# Mutating a minibinder against an actinomycete histidine kinase-like protein

The surface this binder covers combines an exposed β-strand edge, the loop that follows it and the face of a neighbouring helix. It belongs to a histidine kinase-like protein from Actinomycetes, and the binder is a 77-residue miniprotein. Every structure and binding outcome here is computed, not measured.

Target sequence: MPVVRFGFSPAPVHVRTARLVASSVAQQAPLPGELLSEVRQATGEACSRAVVRHRRFGISDLVRMQLTIGAHFVAEVADFAPVTSTQLRDVSPDPADLTTQTADDDTLTEEVALTLLAGLVTDLQVIEAPDGIGSIVRMSWPL

Starting binder: SMFIAVFAEVEPGEGEDPGPYRRNLEVIVRGRPALVRSLIAALRQRAEEATDPQLRRLVRALAEALARKFEEALRRQ

The predicted pose of the binder on its target:
């Protein structure tokens, strides 16, 4: 089963590289052309969120993306930031929910990113590490 | 199945902290040689299509590093 792992320092330029890697691997699976733009956008949002989280918490560890070609094309983006309890409680932007979180700009940006991902990718999971350090955004497309 | 790994130190961009960036980028690929070859070709093409010079340079460097590891792996077979 083909696997590509891509690790990068938390810088915005690497998000654009990760998008290119993800869509290039998806093309080899192959995913149809109309789904390639969905892969590019979804991995970009997931990687951008991970970069923001690493920078917010001063984490120098690499953001890690794993791409797997099997019965599904699976993209997983791992960050090593502390887990917050609100990450996918409600993916719809509800003004009442947003106002009760009293978040700064970075926290609001993270919530918007998850909301966008939920609208782009039907098969989306956020998997939080049991020890409270790290989370994985898992996205999959049927082949 | 072929297994290749690339660990690249990418020079910091203008104004970036040079601290831990010496291991900024890593790629591990497992798959059949035909898939690895096609991925390298796709990355080369995407590099030349990029209009941002920094992005083009990074993707080109990644593609060439993978190509070097791919050729090394073929010589052992």
């Amino acid at each position: 089963m083909p696997v590509v792992r891509f690790g990068f320092s938390p810088a915005p330029v690497h998000v654009r590289t990760a998008r290119l890697v993800a869509s290039s691997v998806a093309q080899q699976a192959p995913l149809p052309g109309e789904l390639l733009s969905e892969v590019r956008q979804a991995t970009g949002e997931a990687c951008s969120r991970a970069v923001v989280r690493h920078r917010r918490f001063g984490i120098s560890d690499l953001v890690r993306m794993q791409l797997t070609i099997g019965a599904h094309f699976v993209a997983e983006v791992a960050d090593f930031a502390p887990v917050t309890s609100t990450q996918l409680r409600d993916v719809s932007p509800d003004p009442a929910d947003l106002t009760t979180q009293t978040a700064d700009d970075d926290t609001l940006t993270e919530e918007v990113a998850l909301t966008l991902l939920a609208g782009l990718v039907t098969d989306l999971q956020v998997i939080e590490a049991p020890d409270g350090i790290g989370s994985i955004v898992r996205m999959s497309w049927p082949l | 199945s072929m297994f290749i790994a690339v660990f690249a130190e990418v020079e910091p961009g203008e104004g970036e902290d040079p601290g831990p960036y010496r291991r900024n980028l890593e790629v591990i690929v497992r798959g059949r040689p035909a898939l690895v070859r096609s991925l390298i070709a796709a990355l080369r093409q995407r590099a030349e299509e990029a209009t941002d010079p920094q992005l083009r340079r990074l993707v080109r460097a990644l593609a060439e590093a993978l190509a070097r590891k791919f050729e090394e792996a073929l010589r052992r077979q």

At the start, the binder's second strand pairs with the target's strand from V3 to G7, while its two helices lie against the target's helix from V13 to V25. Each round mutates the reference, meaning the best design up to that point, and is compared with it. Mutated positions always belong to the binder.

## Round 1: N24->L

Is the binder predicted to bind better or worse after N24->L?

Far worse. N24 sits in the loop before the second strand, resting against target S9 and sharing a backbone hydrogen bond with it. The leucine variant cannot be placed reliably on the target, so its contacts offer no explanation. The starting design remains the reference.

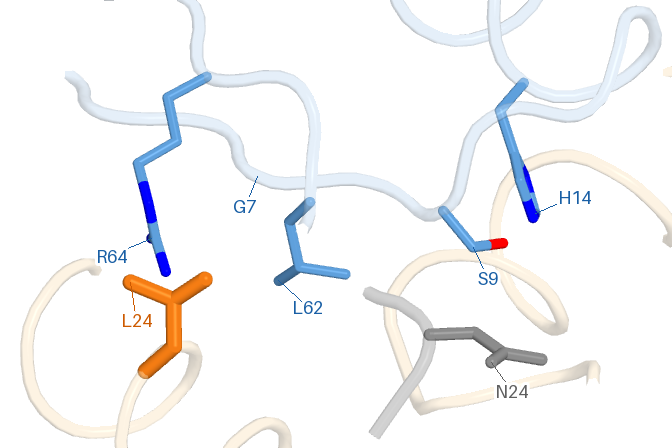
N24->L, with the variant laid onto the earlier pose, shows the old side chain in gray, the new in orange and target G7, S9, H14, L62 and R64 in blue. Dashes in these pictures mark polar contacts in a single prediction; the text counts only contacts that most of the models share.

## Round 2: L62->F

What would you expect for binding if you tried L62->F?

A large predicted decline. Binder L62, in the second helix, only grazes target F6, T17 and V21. Phenylalanine settles against V21, and binder P20 gains contacts with target S9, A11 and H14, but N24 loses its backbone bond to S9. The larger ring may disturb how the binder sits. The mutation is dropped.

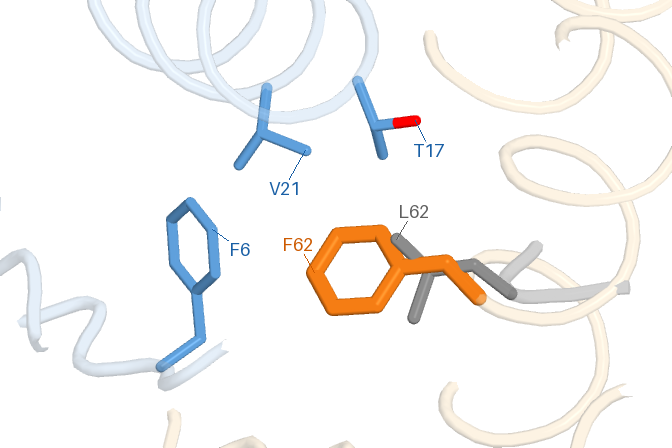
L62->F is shown with target F6, T17 and V21.

## Round 3: R30->F and L58->A

Do R30->F and L58->A together improve, impair or maintain predicted binding?

They likely impair it. Position 30, in the second strand, keeps its backbone bond to target V3. In the second helix, L58 rests against target V13, whereas alanine only brushes T17. Binder R22 gains a backbone hydrogen bond to target S9. Lost hydrophobic contact could contribute, but the two mutations cannot be judged separately, and the pair is set aside.

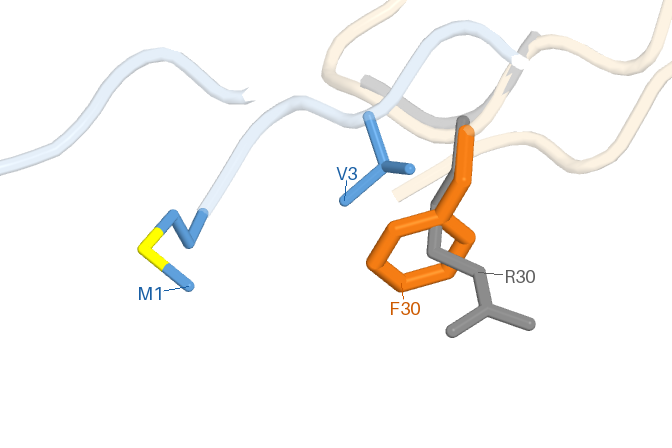
R30->F is shown with target M1 and V3.

## Round 4: V29->E

Which way does the predicted affinity move with V29->E?

Sharply downward. V29 lies in the paired strand, against target V4, and the glutamate variant finds no dependable binding position. A charged group is plausibly a poor match for this small hydrophobic contact. Valine stays.

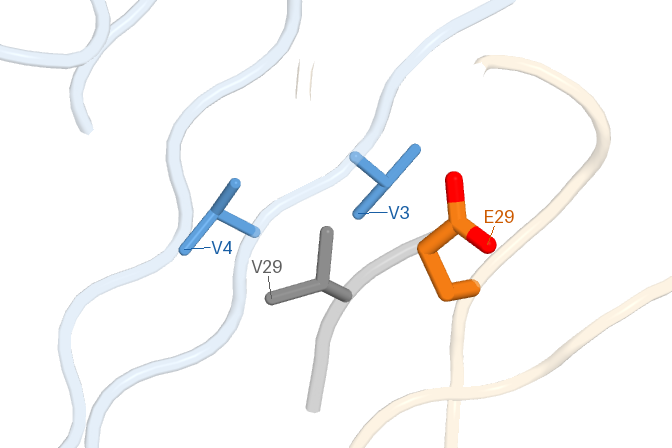
V29->E is shown near target V3 and V4, with the variant laid onto the earlier pose.

## Round 5: V29->I

True or false: the V29->I variant is predicted to outperform the reference.

False, it falls far short. Isoleucine keeps valine's branched, hydrophobic character and adds just one carbon, yet the model cannot settle on a complex. The space beside target V4 may demand a close fit as well as suitable chemistry. The reference is unchanged.

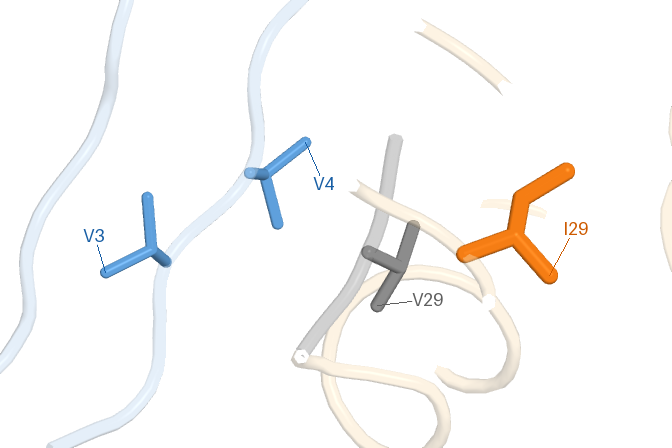
V29->I is shown near target V3 and V4, with the variant laid onto the earlier pose.

## Round 6: N24->M

Would the modelled binding be better or worse after N24->M?

Much worse, apparently. Methionine loses asparagine's backbone bond to target S9 and only skims target G7, F8, S9, H14 and L62. Binder D52 gains packing against target R16, but the variant is discarded. Together with leucine, this suggests that a bulky, flexible hydrophobic side chain suits this loop poorly.

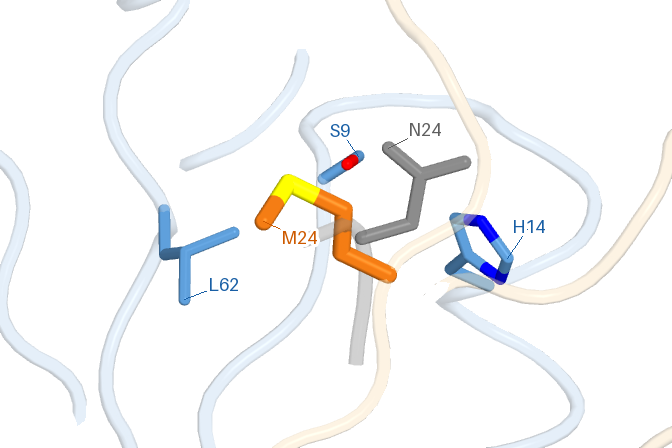
N24->M is shown with target S9, H14 and L62.

## Round 7: I28->L

If you tried I28->L, what binding outcome would you anticipate?

A steep predicted decline. I28 belongs to the paired strand and bonds to target R5 through its backbone. Leucine merely moves a branch in the side chain, yet no trustworthy complex emerges. The contacts do not explain this sensitivity, and the mutation is not kept.

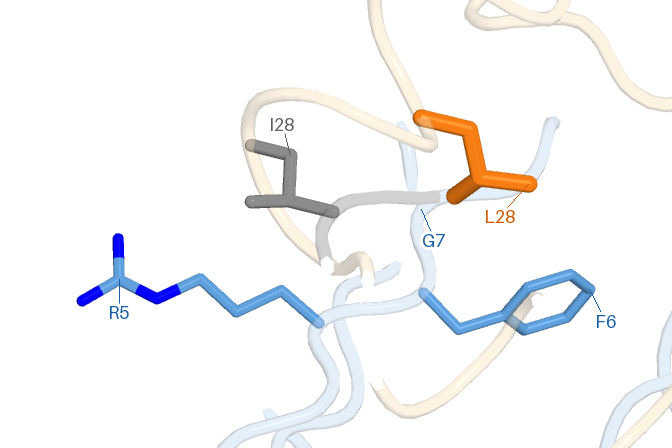
I28->L is shown near target R5, F6 and G7, with the variant laid onto the earlier pose.

## Round 8: V29->W

Is V29->W likely to improve, impair or maintain binding?

It is predicted to impair it severely. A large indole ring replaces the valine that meets target V4, and the binder's placement becomes uncertain. Crowding where the strands meet is a reasonable guess. The starting design is still the reference.

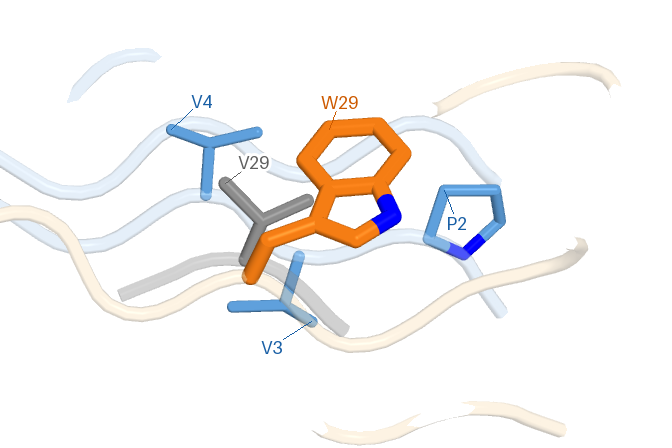
V29->W is shown with target P2, V3 and V4.

## Round 9: R30->F and L55->A

In which direction do R30->F and L55->A move the computed affinity?

Upward. F30 preserves the backbone bond to target V3. In the second helix, L55 touches target R16, T17 and L20, while alanine reaches only R16. Binder E16 gains a hydrogen bond to target S9 and contact with A11, and binder S38 bonds to target Q28. Binder R46 and L58 lose their packing against target L20 and V13, respectively.

A smaller residue at 55 may let the helices seat differently, but neither mutation is tested alone. Both enter the new reference.

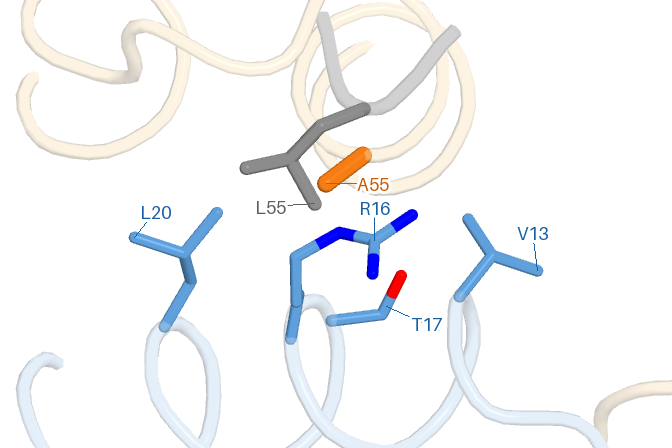
L55->A is shown with target V13, R16, T17 and L20.

## Round 10: Q54->M and L58->F

True or false: the variant with Q54->M and L58->F should bind better than the reference.

False, the two are predicted to roughly tie. In the second helix, Q54 touches target V13 and L58 now only grazes target H14 and T17. Neither replacement holds a lasting contact, so the added hydrophobic surface seems to go unused. The binder shifts: Y21 and F30 meet target P10 and M1, L35 trades target P2 for V4, and E16 lets go of target S9 and A11. Neither mutation is kept.

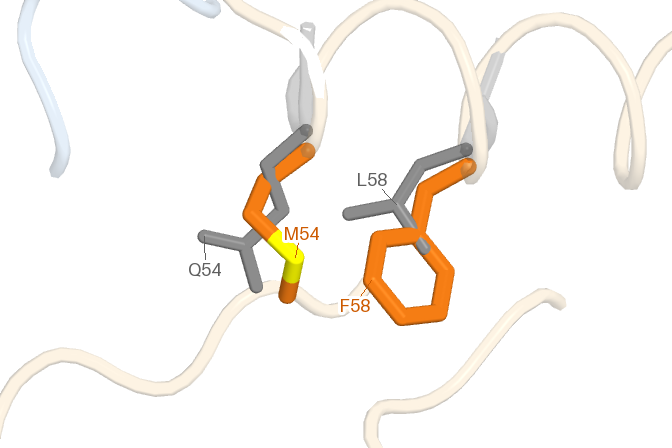
L58->F and Q54->M are shown with the old binder laid onto the new pose and no target residue close enough to draw.

## Round 11: I28->T

Is binding expected to be better or worse after I28->T?

Neither, it should be similar. Threonine keeps the backbone bond to target R5, suggesting that the pairing does not need a hydrophobic side chain here. Binder E16 loses its contacts with target S9 and A11, and E26 its packing against target G7, at little apparent cost. The reference stands.

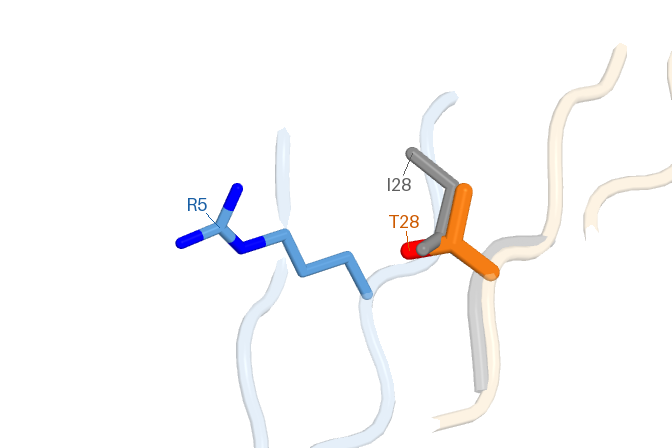
I28->T is shown with target R5.

## Round 12: E16->D and D52->P

What would you anticipate for binding with E16->D and D52->P?

Essentially no predicted change. Both sit in binder loops. The shorter aspartate gives up E16's contacts with target S9 and A11, and proline cannot keep D52's salt bridge to target R16. Binder S38 and A50 also release target Q28 and L20. New contacts from binder F3 to target M1 and P2, and from Y21 to target P10, may compensate. The pair is not carried forward.

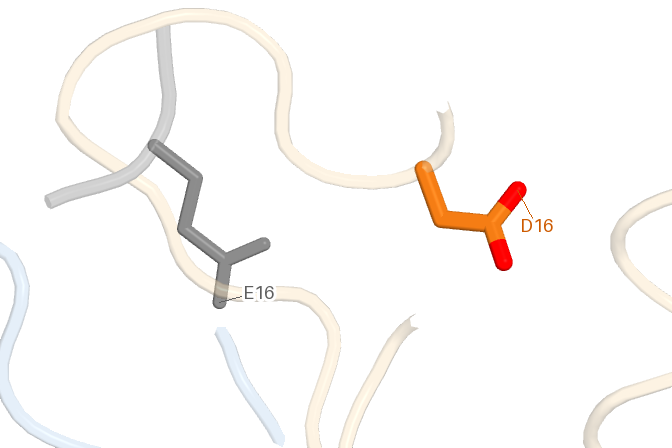
E16->D is shown with the old binder laid onto the new pose and no target residue close enough to draw.

## Round 13: I28->R

Would you estimate that I28->R improves, impairs or maintains binding?

It likely improves it, according to the model. Arginine keeps the backbone bond to target R5 and adds no contact of its own. Binder F3 gains target M1 and P2, and Y21 gains P10, while binder E16 loses target S9 and A11, and A50 loses L20. Similar changes accompany a tie in round 12, so the contacts leave this gain unexplained. R28 joins the reference.

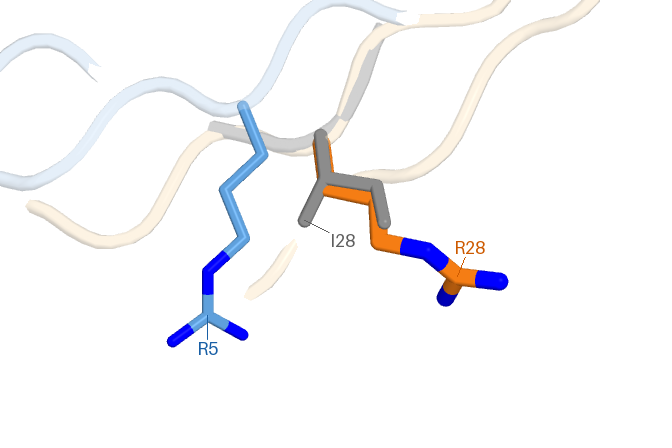
I28->R is shown with target R5.

## Round 14: L58->E

Where does the predicted affinity go with L58->E?

It stays about put. In this reference, L58 again rests against target V13. Glutamate instead hydrogen-bonds to target H14 and T17 and lies against T17, while binder R46 regains target L20. This looks like an even trade of hydrophobic contact for polar bonds. Leucine is retained.

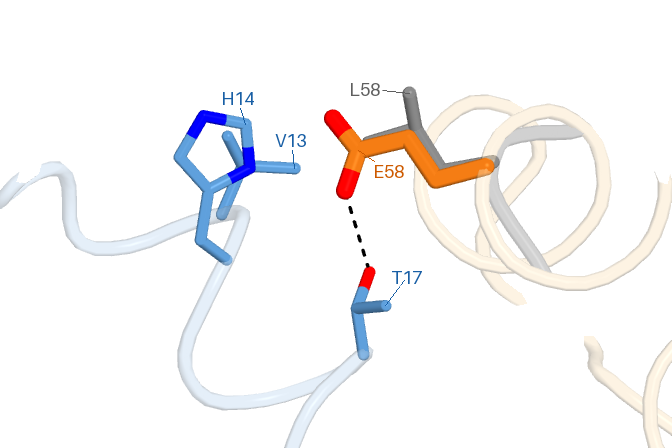
L58->E is shown with target V13, H14 and T17.

## Round 15: N24->P

True or false: the N24->P variant would beat the reference in modelled binding.

True, it comes out ahead. Proline loses the backbone bond to target S9 and only brushes target G7 and L62. However, binder D17 now hydrogen-bonds to target S9 and H14, and binder P12 rests against H14. Binder E26 loses packing against target G7, as do Q54 and L58 against V13.

Unlike leucine or methionine, tried in the starting design, proline restricts the backbone and may hold the loop in a helpful shape. This variant becomes the reference.

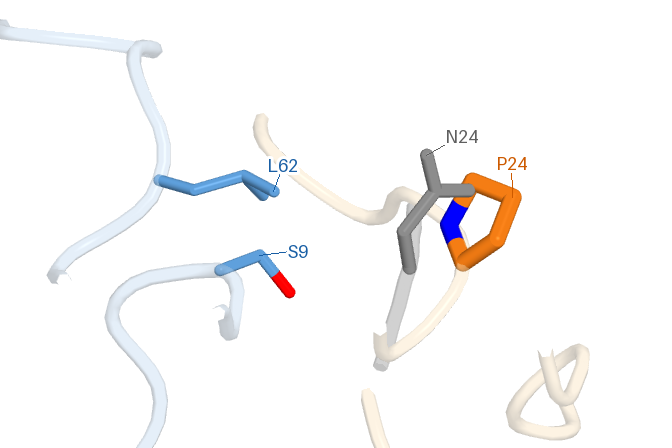
N24->P is shown with target S9 and L62.

## Round 16: L25->Y

Would the binder be predicted to bind better or worse after L25->Y?

Worse, apparently. L25, in the paired strand, nestles against target F6, F8 and H14. Tyrosine keeps these partners, reaches T17 and hydrogen-bonds to H14 and T17, while binder Q54 regains target V13. Yet binder P12 and D17 lose their hold on target H14, and D17 on S9. Tyrosine may displace loop contacts worth more than its own. Leucine stays.

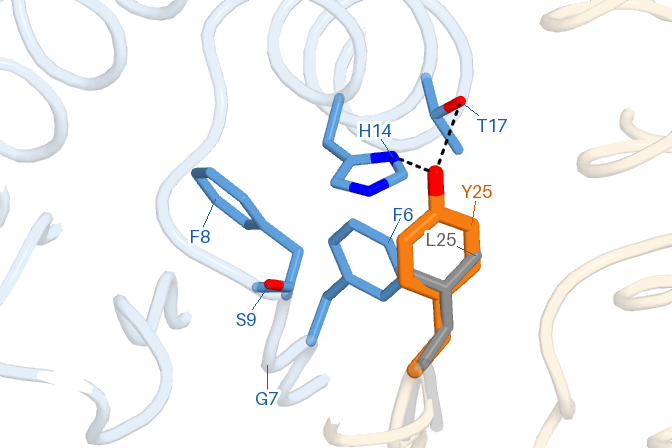
L25->Y is shown with target F6, G7, F8, S9, H14 and T17.

## Round 17: V29->G

What outcome would you expect from trying V29->G?

A large drop in predicted binding. Glycine removes the side chain that meets target V4, and no reliable complex results. It probably leaves a gap and loosens the strand. With charged, larger and smaller replacements all faring badly, valine seems closely matched to this site, and it is kept.

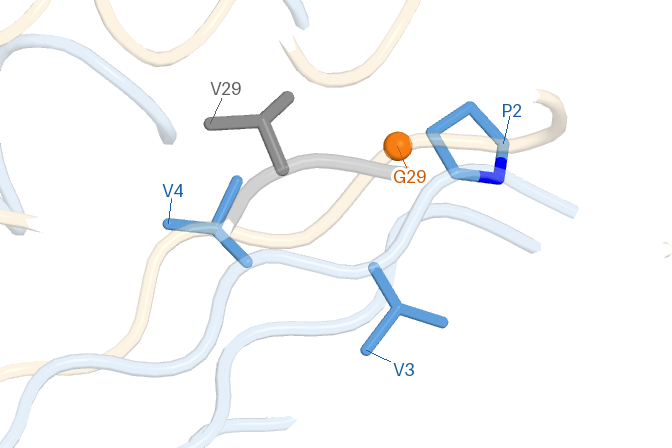
V29->G is shown near target P2, V3 and V4, with the variant laid onto the earlier pose.

## Round 18: R23->K

Does R23->K improve, impair or maintain the computed binding?

It likely maintains it. Both long, positive side chains reach from the binder's loop to lie against target L62. Lysine adds a hydrogen bond to the backbone of target S60, which may be worth little if water competes for it. The reference keeps arginine.

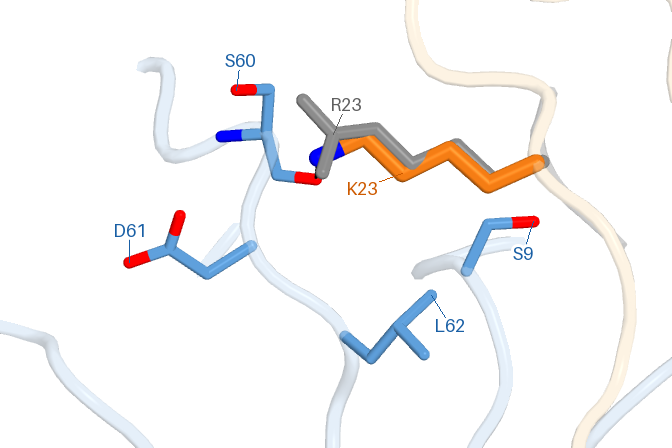
R23->K is shown with target S9, S60, D61 and L62.

## Round 19: A42->M

Which way does the expected affinity move with A42->M?

Hardly at all. A42, in the first helix, touches target S24, and methionine extends the contact to Q27. These polar neighbours probably offer little reward for a longer hydrophobic side chain. Alanine remains.

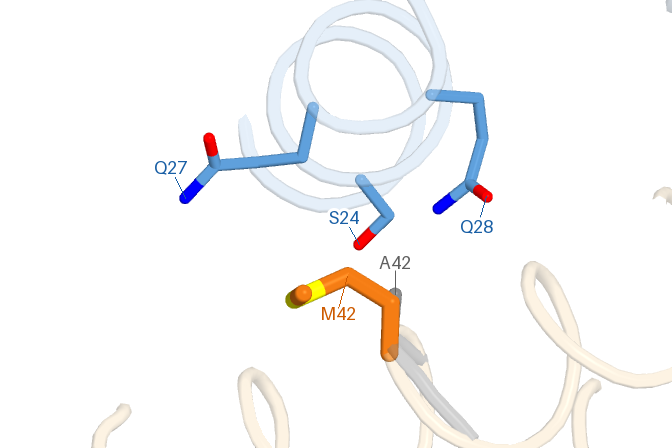
A42->M is shown with target S24, Q27 and Q28.

## The resulting design

The best design overall comes from round 15 and carries N24->P, I28->R, R30->F and L55->A. Its modelled interface is confident, and it is predicted to bind far better than the starting design.

Final binder: SMFIAVFAEVEPGEGEDPGPYRRPLEVRVFGRPALVRSLIAALRQRAEEATDPQARRLVRALAEALARKFEEALRRQ

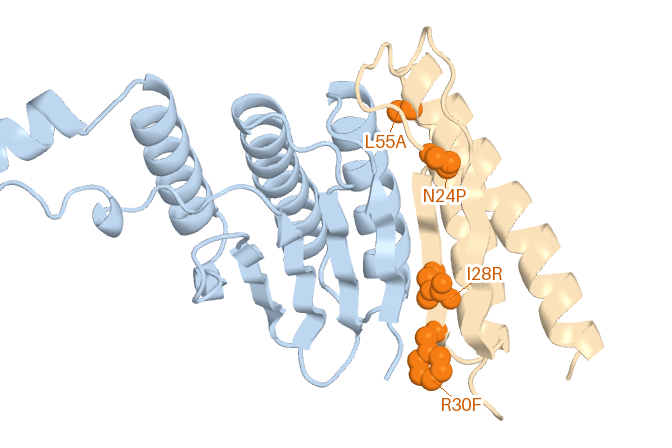
The whole final complex shows the target in pale blue, the binder in pale orange and the side chains that differ from the start as orange spheres.

## What this target wants from a binder

The predictions favor a strand whose positions 26, 28 and 30 form backbone bonds with target G7, R5 and V3, with E26 also making a salt bridge to target R64. Between them, they favor valine at 29 against target V4 and leucine at 25 against target F6, F8 and H14. Arginine does best at 28, for unclear reasons.

In the preceding loop, they favor proline at 24, with binder D17 free to bond to target S9 and H14. On the target's helix, the modelled contacts include binder L39, L43 and V59, hydrophobic residues that cover target T17, L20, V21, S24 and V25. Alanine at 55 is favored together with phenylalanine at 30. Positions 23, 42 and 58 accept some variation, and binder D52's salt bridge to target R16 appears replaceable.

The predictions argue against replacing V29, against leucine or methionine at 24, against leucine at 28, and against aromatic bulk at binder positions 25 and 62. Extra contacts from a single side chain do not reliably raise predicted affinity, so judge each mutation by what happens across the whole interface.